Scientist: The target is the EIIB subunit of a PTS sugar transporter, from a bacterium of the Terrabacteria group. The site is a patch of strands and loops beside a helix, and the binder is a 63-residue miniprotein.

The target sequence is: MRYDEMTQSVLEHVGGEVNVASVVHCATRLRFRLNDESKADTAALEATAGVIAVVTSGGQLQVVVGNDVPQAYAELGKIMNLGGDQGAGARAVAGAC

The starting binder is: PTIEIDGKTYPAEDVLEANKVDPDDPDAVLKAMPKIAKKAAKKFSKNGKYKITVDGDNAKIEQ

Here is the predicted structure of the unmutated complex.
């Protein structure tokens, strides 16, 4: 699986790095908190290779990627951390599920 | 239980939730599996064909 391609697509369809207030993962899901949920394209997210489902629950946009989610989260961290260590607007917190 | 789709393994609960199927209702799950497989085949297969393989508690959806 090309996680760099999958995560770039996911980030684009949640509205870009600037729209992500935080992202964590649990056993099978990336859990996003977004500044503007209307920017998320859930149909495009569901169409992304590696994404089985998109769920909105508890103020989060959850992208179900399966048991390889740690690899996806690590790749997302590379893309998002290029903008600094969460000082400007996005906060990444490693969470357990 | 797990469901394998396109060579990737998911907890059955996640797949069922994605399709709005109650995982606590085995009759609903059984009725929904062909629909889930058909939807997955359209997403991952060029010809829209699929097969569902069941091995004990696990299911596999493939082209």
């Amino acid at each position: 699986m090309r996680y760099d391609e999958m995560t770039q697509s996911v980030l684009e369809h949640v509205g870009g790095e600037v729209n992500v207030a935080s992202v964590v993962h649990c056993a099978t899901r990336l859990r996003f908190r977004l500044n503007d949920e209307s920017k998320a394209d859930t149909a495009a997210l569901e169409a992304t290779a590696g994404v089985i489902a998109v769920v909105t629950s508890g103020g989060q946009l959850q992208v179900v990627v399966g048991n390889d989610v740690p690899q996806a989260y690590a790749e997302l961290g590379k893309i998002m951390n290029l903008g600094g260590d969460q000082g400007a607007g996005a906060r990444a917190v490693a969470g357990a599920c | 239980p797990t469901i394998e789709i396109d060579g990737k393994t998911y907890p059955a609960e996640d797949v069922l939730e994605a399709n709005k199927v109650d995982p606590d209702d085995p009759d609903a799950v059984l009725k929904a599996m062909p629909k889930i497989a058909k939807k997955a085949a359209k997403k991952f297969s060029k010809n829209g064909k699929y097969k569902i393989t069941v091995d004990g508690d696990n299911a596999k959806i493939e082209q």

What kind of evidence is there?

Colleague: Every structure and binding effect here is a computational prediction, with nothing measured experimentally. Each round is compared with the working design, the best so far. The starting binder has no reliably predicted placement on the target.

Scientist: The first round combines Tyr10Trp, in the binder's second strand, with Val15Thr and Glu17Gln, in its first helix. None has known contacts yet. What happens?

Colleague: Predicted affinity decreases, so the starting design stays. The variant also lacks a settled position, leaving no contacts to explain the result.

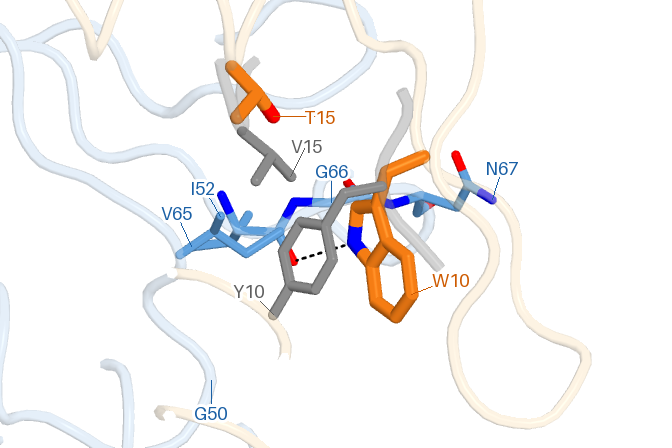
Tyr10Trp and Val15Thr near target Ile52, Val65 and Gly66, with old side chains gray, new ones orange and target residues blue. Each close-up shows one of several predicted models, with close polar atoms joined by dashes; the text counts only contacts that most of the models share.

Scientist: What about Val15Phe alone, at that same unplaced helix position?

Colleague: Predicted affinity increases greatly, and this becomes the working design. The binder now docks convincingly, with Phe15 against target Ile52. The larger ring probably reaches a hydrophobic surface that valine is too short to cover.

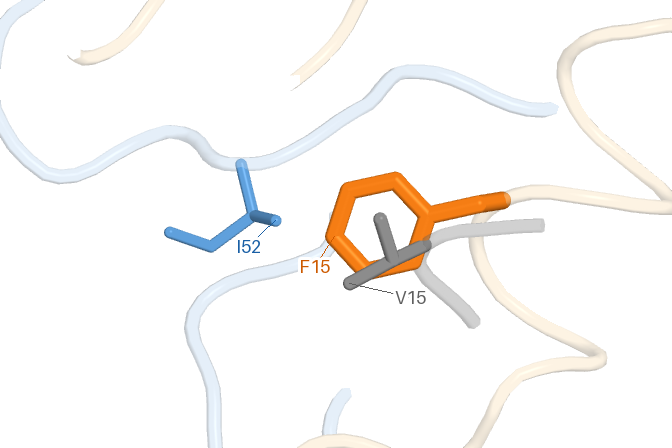
Val15Phe with target Ile52.

Scientist: Next come Lys8Leu and Tyr10Gln in the second strand, with Phe44Leu in the second helix. Lys8 has no lasting contact, Tyr10 rests on target Ile52 and Gly66, and Phe44 also meets Ile52.

Colleague: There is a large decrease in predicted affinity, and the docking becomes uncertain. Removing both rings from around Ile52 is a plausible cause, though the swaps cannot be separated here.

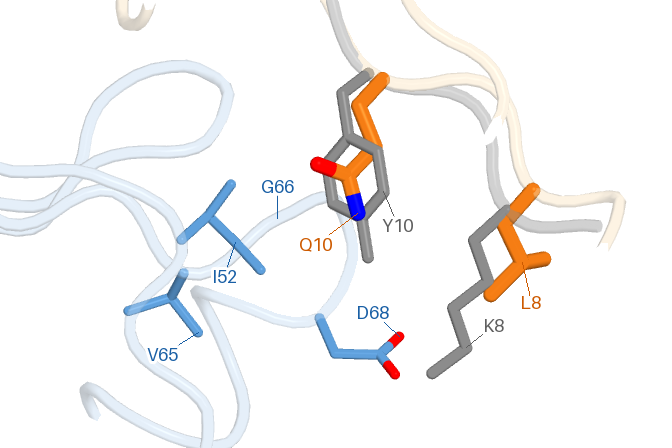
Tyr10Gln and Lys8Leu, overlaid on the earlier design's pose, with target Ile52, Val65, Gly66 and Asp68.

Scientist: And Tyr10Phe, which takes the hydroxyl off the ring lying against target Ile52 and Gly66?

Colleague: Predicted affinity is essentially unchanged, so Tyr10 stays. Phenylalanine covers the same residues, suggesting that the ring matters more than the hydroxyl. Elsewhere, binder Pro11 loses its packing on target Thr28, and binder Lys43 its packing on Ile52.

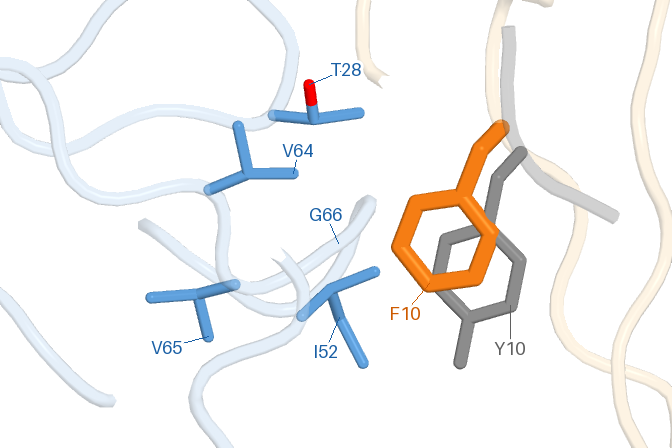
Tyr10Phe with target Thr28, Ile52, Val64 and Gly66.

Scientist: Ala40Leu changes a residue in the binder's second helix that has no regular contact with the target. How does it fare?

Colleague: Predicted affinity increases sharply, and Leu40 joins the working design. It makes no lasting contact either, but the backbone of binder Glu13 gains a hydrogen bond to target Arg29, and Phe15 extends onto target Ala53, while Lys43 stops packing on Ile52. Leucine may fill out the binder's own structure and so position the first helix better.

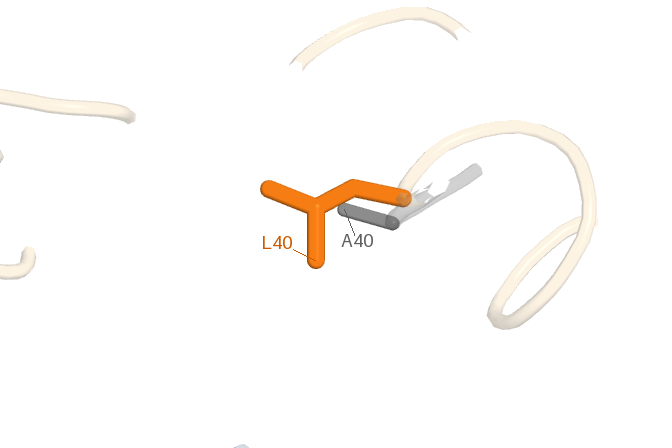
Ala40Leu, with no target residue close enough to draw.

Scientist: Then Glu13Leu, in the first helix, where the backbone bonds to target Arg29?

Colleague: Predicted affinity holds about level, and Glu13 remains. Leucine only grazes Arg29. Since the original bond uses the backbone, the glutamate side chain probably contributes little.

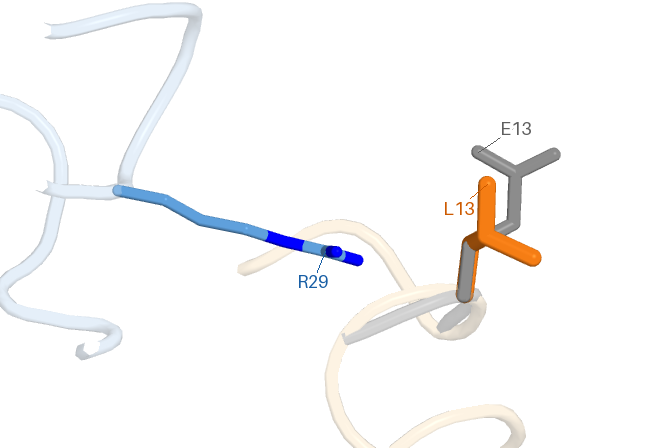
Glu13Leu with target Arg29.

Scientist: Leu30Asp puts a charge in the binder's second helix, at a position without steady target contact. What follows?

Colleague: Predicted affinity decreases, and the swap is dropped. Asp30 also stays clear of the target, yet the Glu13 bond to Arg29 disappears. Replacing a hydrophobic, helix-friendly residue with aspartate may unsettle the binder's fold.

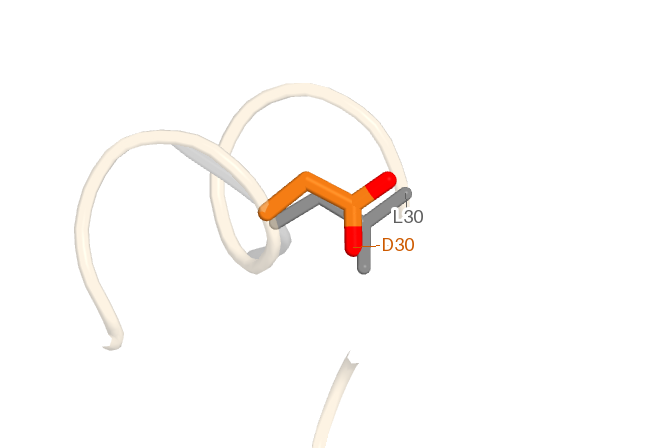
Leu30Asp, with no target residue within drawing range.

Scientist: What of Lys20Thr? This binder loop lysine hydrogen-bonds to target Thr56.

Colleague: Predicted affinity decreases steeply, so Lys20 is kept. The variant has no dependable placement. Threonine may be too short to reach Thr56, or its branched side chain may reshape the loop.

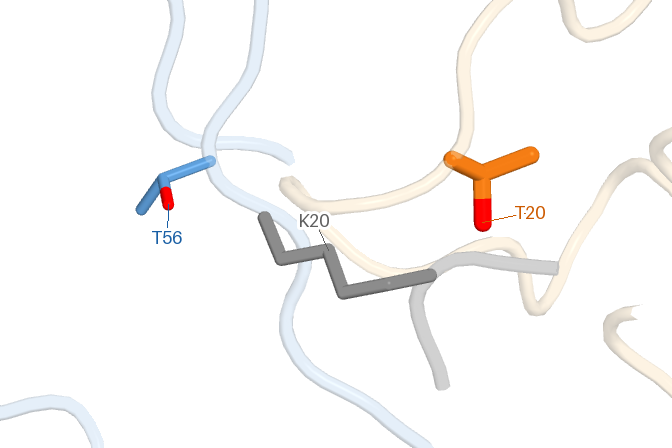
Lys20Thr with target Thr56.

Scientist: Now Pro11Leu, Glu13Gln and Asp14Trp together. Pro11, in the second strand, sits against target Thr28, and Glu13 has its backbone bond to Arg29. Asp14, in the first helix, hydrogen-bonds to Thr28, forms a salt bridge with Arg29 and touches Val64.

Colleague: The decrease in predicted affinity is large, and all three are discarded. No clear docking survives. I suspect Asp14Trp, since a bulky neutral ring cannot replace that salt bridge, but this round does not isolate it.

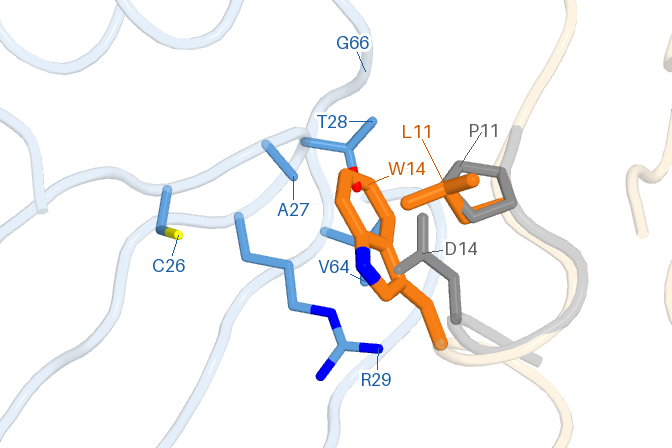
Asp14Trp and Pro11Leu, overlaid on the earlier design's pose, with target Thr28, Arg29 and Val64.

Scientist: How about Tyr10Phe, Pro26Lys and Leu30Asp? Tyr10 lies on target Ile52 and Gly66, while the other two, in the second helix, have no persistent contacts.

Colleague: Predicted affinity decreases substantially, and the working design stands. Phe10 adds target Val64, and binder Lys8 gains a salt bridge with target Asp68, while Lys26 and Asp30 stay off the interface. However, the bonds from Glu13 to Arg29 and from Lys20 to Thr56 are lost. Leu30Asp may contribute, given its earlier result. New contacts evidently need not mean a better design.

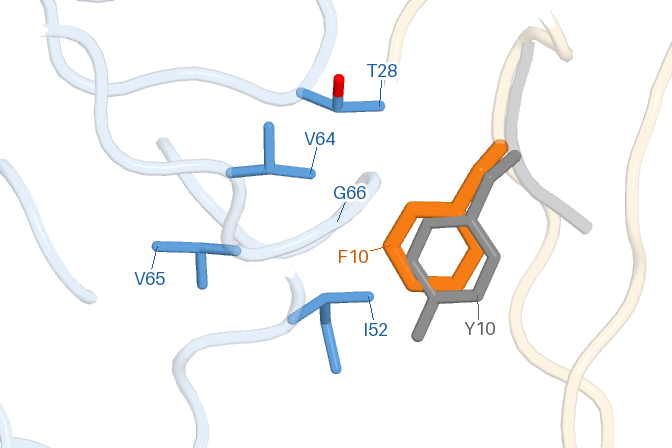
Tyr10Phe with target Ile52, Val64, Val65 and Gly66.

Scientist: And Pro11Arg by itself, replacing the proline that rests on target Thr28?

Colleague: It brings a large decrease in predicted affinity, so proline stays. Arginine merely brushes target Ala27 and Thr28. Glu13 loses its bond to Arg29, and binder Lys43 loses a hydrogen bond to the backbone of Ile52. Proline's compact, rigid ring probably fits this spot and steadies the approach to the first helix.

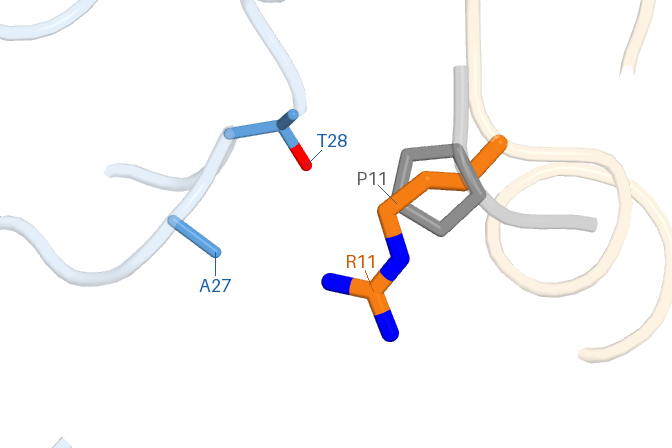
Pro11Arg with target Ala27 and Thr28.

Scientist: Ala18Tyr is in the binder's first helix, where alanine lightly touches target Ala53, Val54 and Val55. What is the result?

Colleague: Predicted affinity decreases heavily, and Ala18 is retained. The binder no longer finds a definite position. The helix likely lies so close to the target strand that tyrosine has no room.

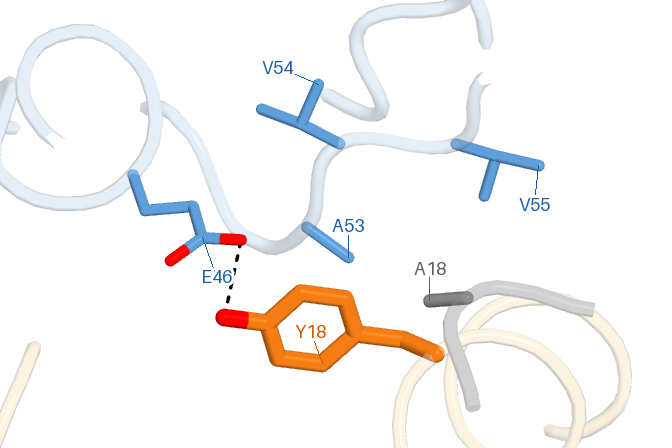
Ala18Tyr with target Glu46, Ala53, Val54 and Val55.

Scientist: What does Phe44Leu do alone, at the second-helix position that leans on target Ile52?

Colleague: Predicted affinity decreases by a wide margin, so Phe44 stays. Leucine scarcely reaches Ile52, and the Glu13 and Lys20 hydrogen bonds both go. Hydrophobicity alone seems insufficient without the ring's size and shape. This swap could also account for much of the earlier loss alongside Lys8Leu and Tyr10Gln.

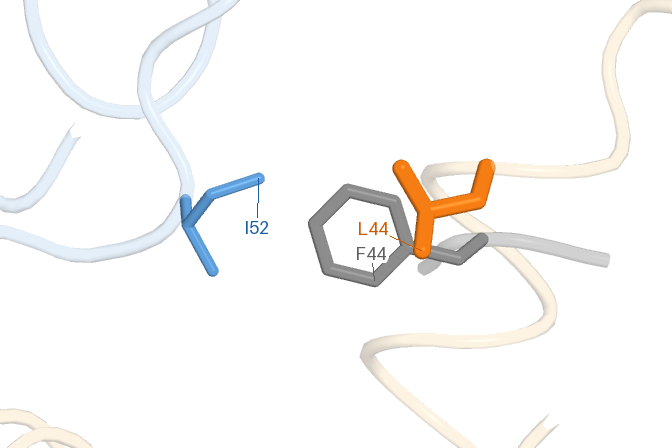
Phe44Leu with target Ile52.

Scientist: Consider Thr9Ser, Glu13Gly and Phe15Met. Thr9, in the second strand, just grazes target Asn67, Glu13 bonds to Arg29, and Phe15 covers Ile52 and Ala53.

Colleague: Predicted affinity shows a large decrease, and none is adopted. Met15 still meets Ile52 and Ala53, but Ser9 and Gly13 hold no steady contact. Tyr10 leaves Gly66, Phe44 leaves Ile52, and Lys20 loses Thr56. Glycine could loosen the helix, and methionine could support neighbouring rings less well, but their effects are entangled.

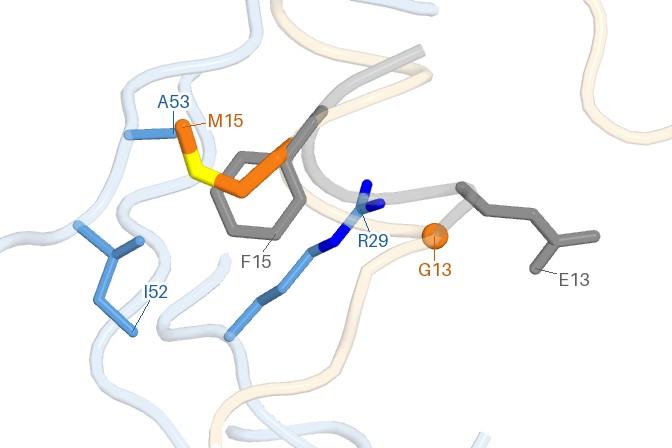
Phe15Met and Glu13Gly with target Arg29, Ile52 and Ala53.

Scientist: What about Tyr10His, Glu13Lys and Glu17Asp? Tyr10 contacts target Ile52 and Gly66, and Glu13 has its Arg29 bond. Glu17 forms a salt bridge with Arg29 and lies against target Val55.

Colleague: Predicted affinity decreases strongly, leaving the working design as it is. Asp17 keeps the salt bridge and packs against Arg29 and Val55. His10 retains only Ile52, Lys13 puts positive charge near Arg29, and the Lys20 and Phe44 contacts vanish. Charge repulsion and a smaller, more polar ring are both plausible causes.

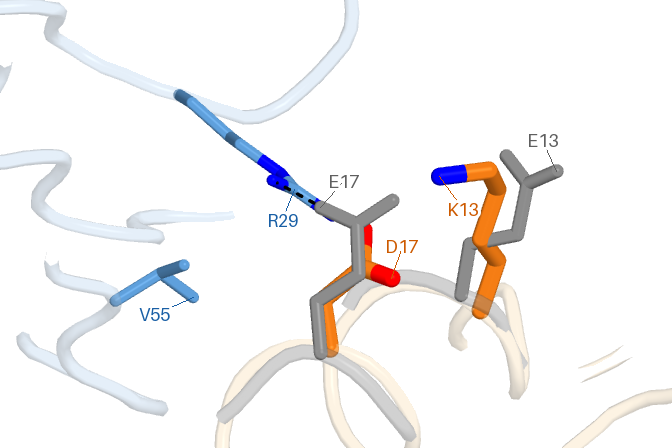
Glu17Asp and Glu13Lys with target Arg29 and Val55.

Scientist: Another round pairs Tyr10Phe and Pro26Lys with Gln63Leu, at the binder's C-terminus. Of the old residues, only Tyr10 has regular contacts, with target Ile52 and Gly66.

Colleague: Predicted affinity increases, and all three enter the working design. Phe10 covers Ile52, Val64 and Gly66, while Lys26 and Leu63 make no lasting contact. Lys20 loses its bond to Thr56 and Lys43 its bond to the Ile52 backbone, so neither bond appears essential. Tyr10Phe alone was neutral in an earlier design, and the contacts do not show which swap helps. Still, the contrast with the similar combination containing Leu30Asp fits the idea that Asp30 is costly.

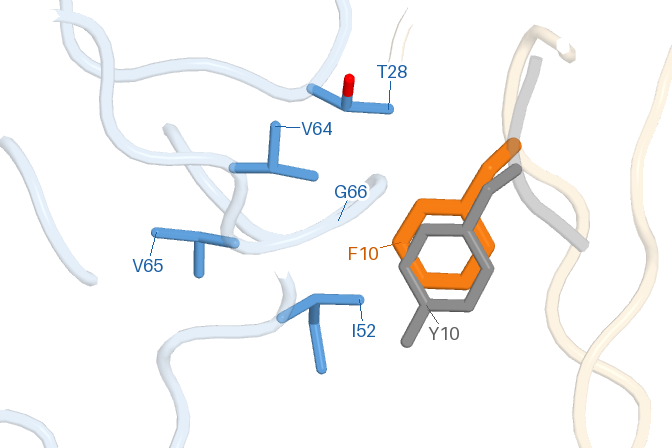
Tyr10Phe with target Thr28, Ile52, Val64 and Gly66.

Scientist: And Phe10Asn, replacing the ring that now spans target Ile52, Val64 and Gly66?

Colleague: A large decrease in predicted affinity follows, and Phe10 stays. The binder's placement becomes unreliable. Small, polar asparagine probably cannot cover this nonpolar patch as phenylalanine and tyrosine do.

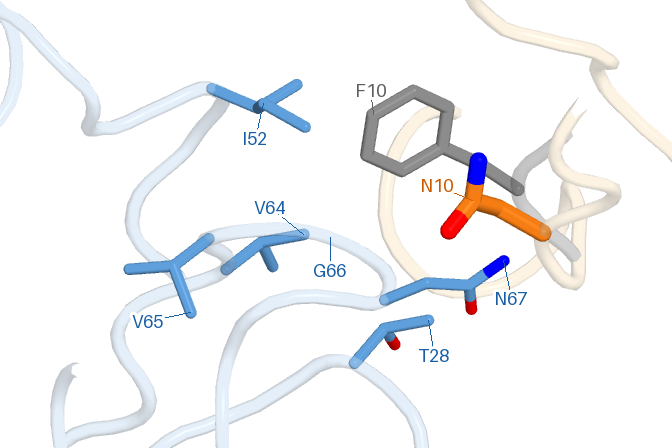
Phe10Asn with target Ile52, Val64, Gly66 and Asn67.

Scientist: What happens with Phe44Met, where the binder's ring packs against target Ile52?

Colleague: Predicted affinity decreases greatly, and Phe44 is kept. Methionine holds no consistent contact with the target. Together with the leucine result, this suggests a need for a broad, rigid ring.

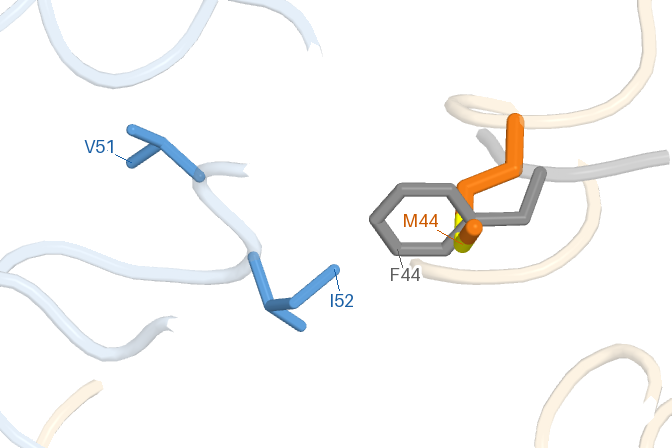
Phe44Met with target Val51 and Ile52.

Scientist: Which design is best overall?

Colleague: The one carrying Tyr10Phe, Val15Phe, Pro26Lys, Ala40Leu and Gln63Leu. Its predicted affinity is far above the start's, and its interface is modelled with confidence.

Its sequence is: PTIEIDGKTFPAEDFLEANKVDPDDKDAVLKAMPKIAKKLAKKFSKNGKYKITVDGDNAKIEL

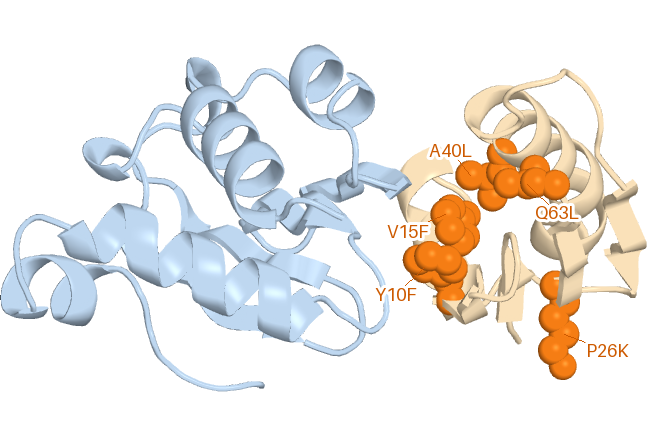
The whole final complex, with the target pale blue, the binder pale orange and side chains that differ from the start as orange spheres.

Scientist: So what does this target want from a binder?

Colleague: The predictions favor aromatic rings around target Ile52, supplied by binder Phe10, Phe15 and Phe44. Tyrosine also serves at position 10. Beside this cluster, they favor acidic Asp14 and Glu17 pairing with target Arg29, though neither is tested alone, and compact Pro11 against Thr28.

Backbone hydrogen bonds complete the modelled interface: the main chains of binder Thr9 and Glu13 bond to target Asn67 and Arg29, and binder Lys43 bonds to the main chain of target Glu46. Position 18 is best left small, position 20 prefers lysine to threonine, and leucines at 30 and 40 seem to help indirectly.

The predictions argue against a small polar residue at 10, arginine at 11, bulk at 18, aspartate at 30, and leucine or methionine at 44. More tentatively, they discourage positive charge next to target Arg29.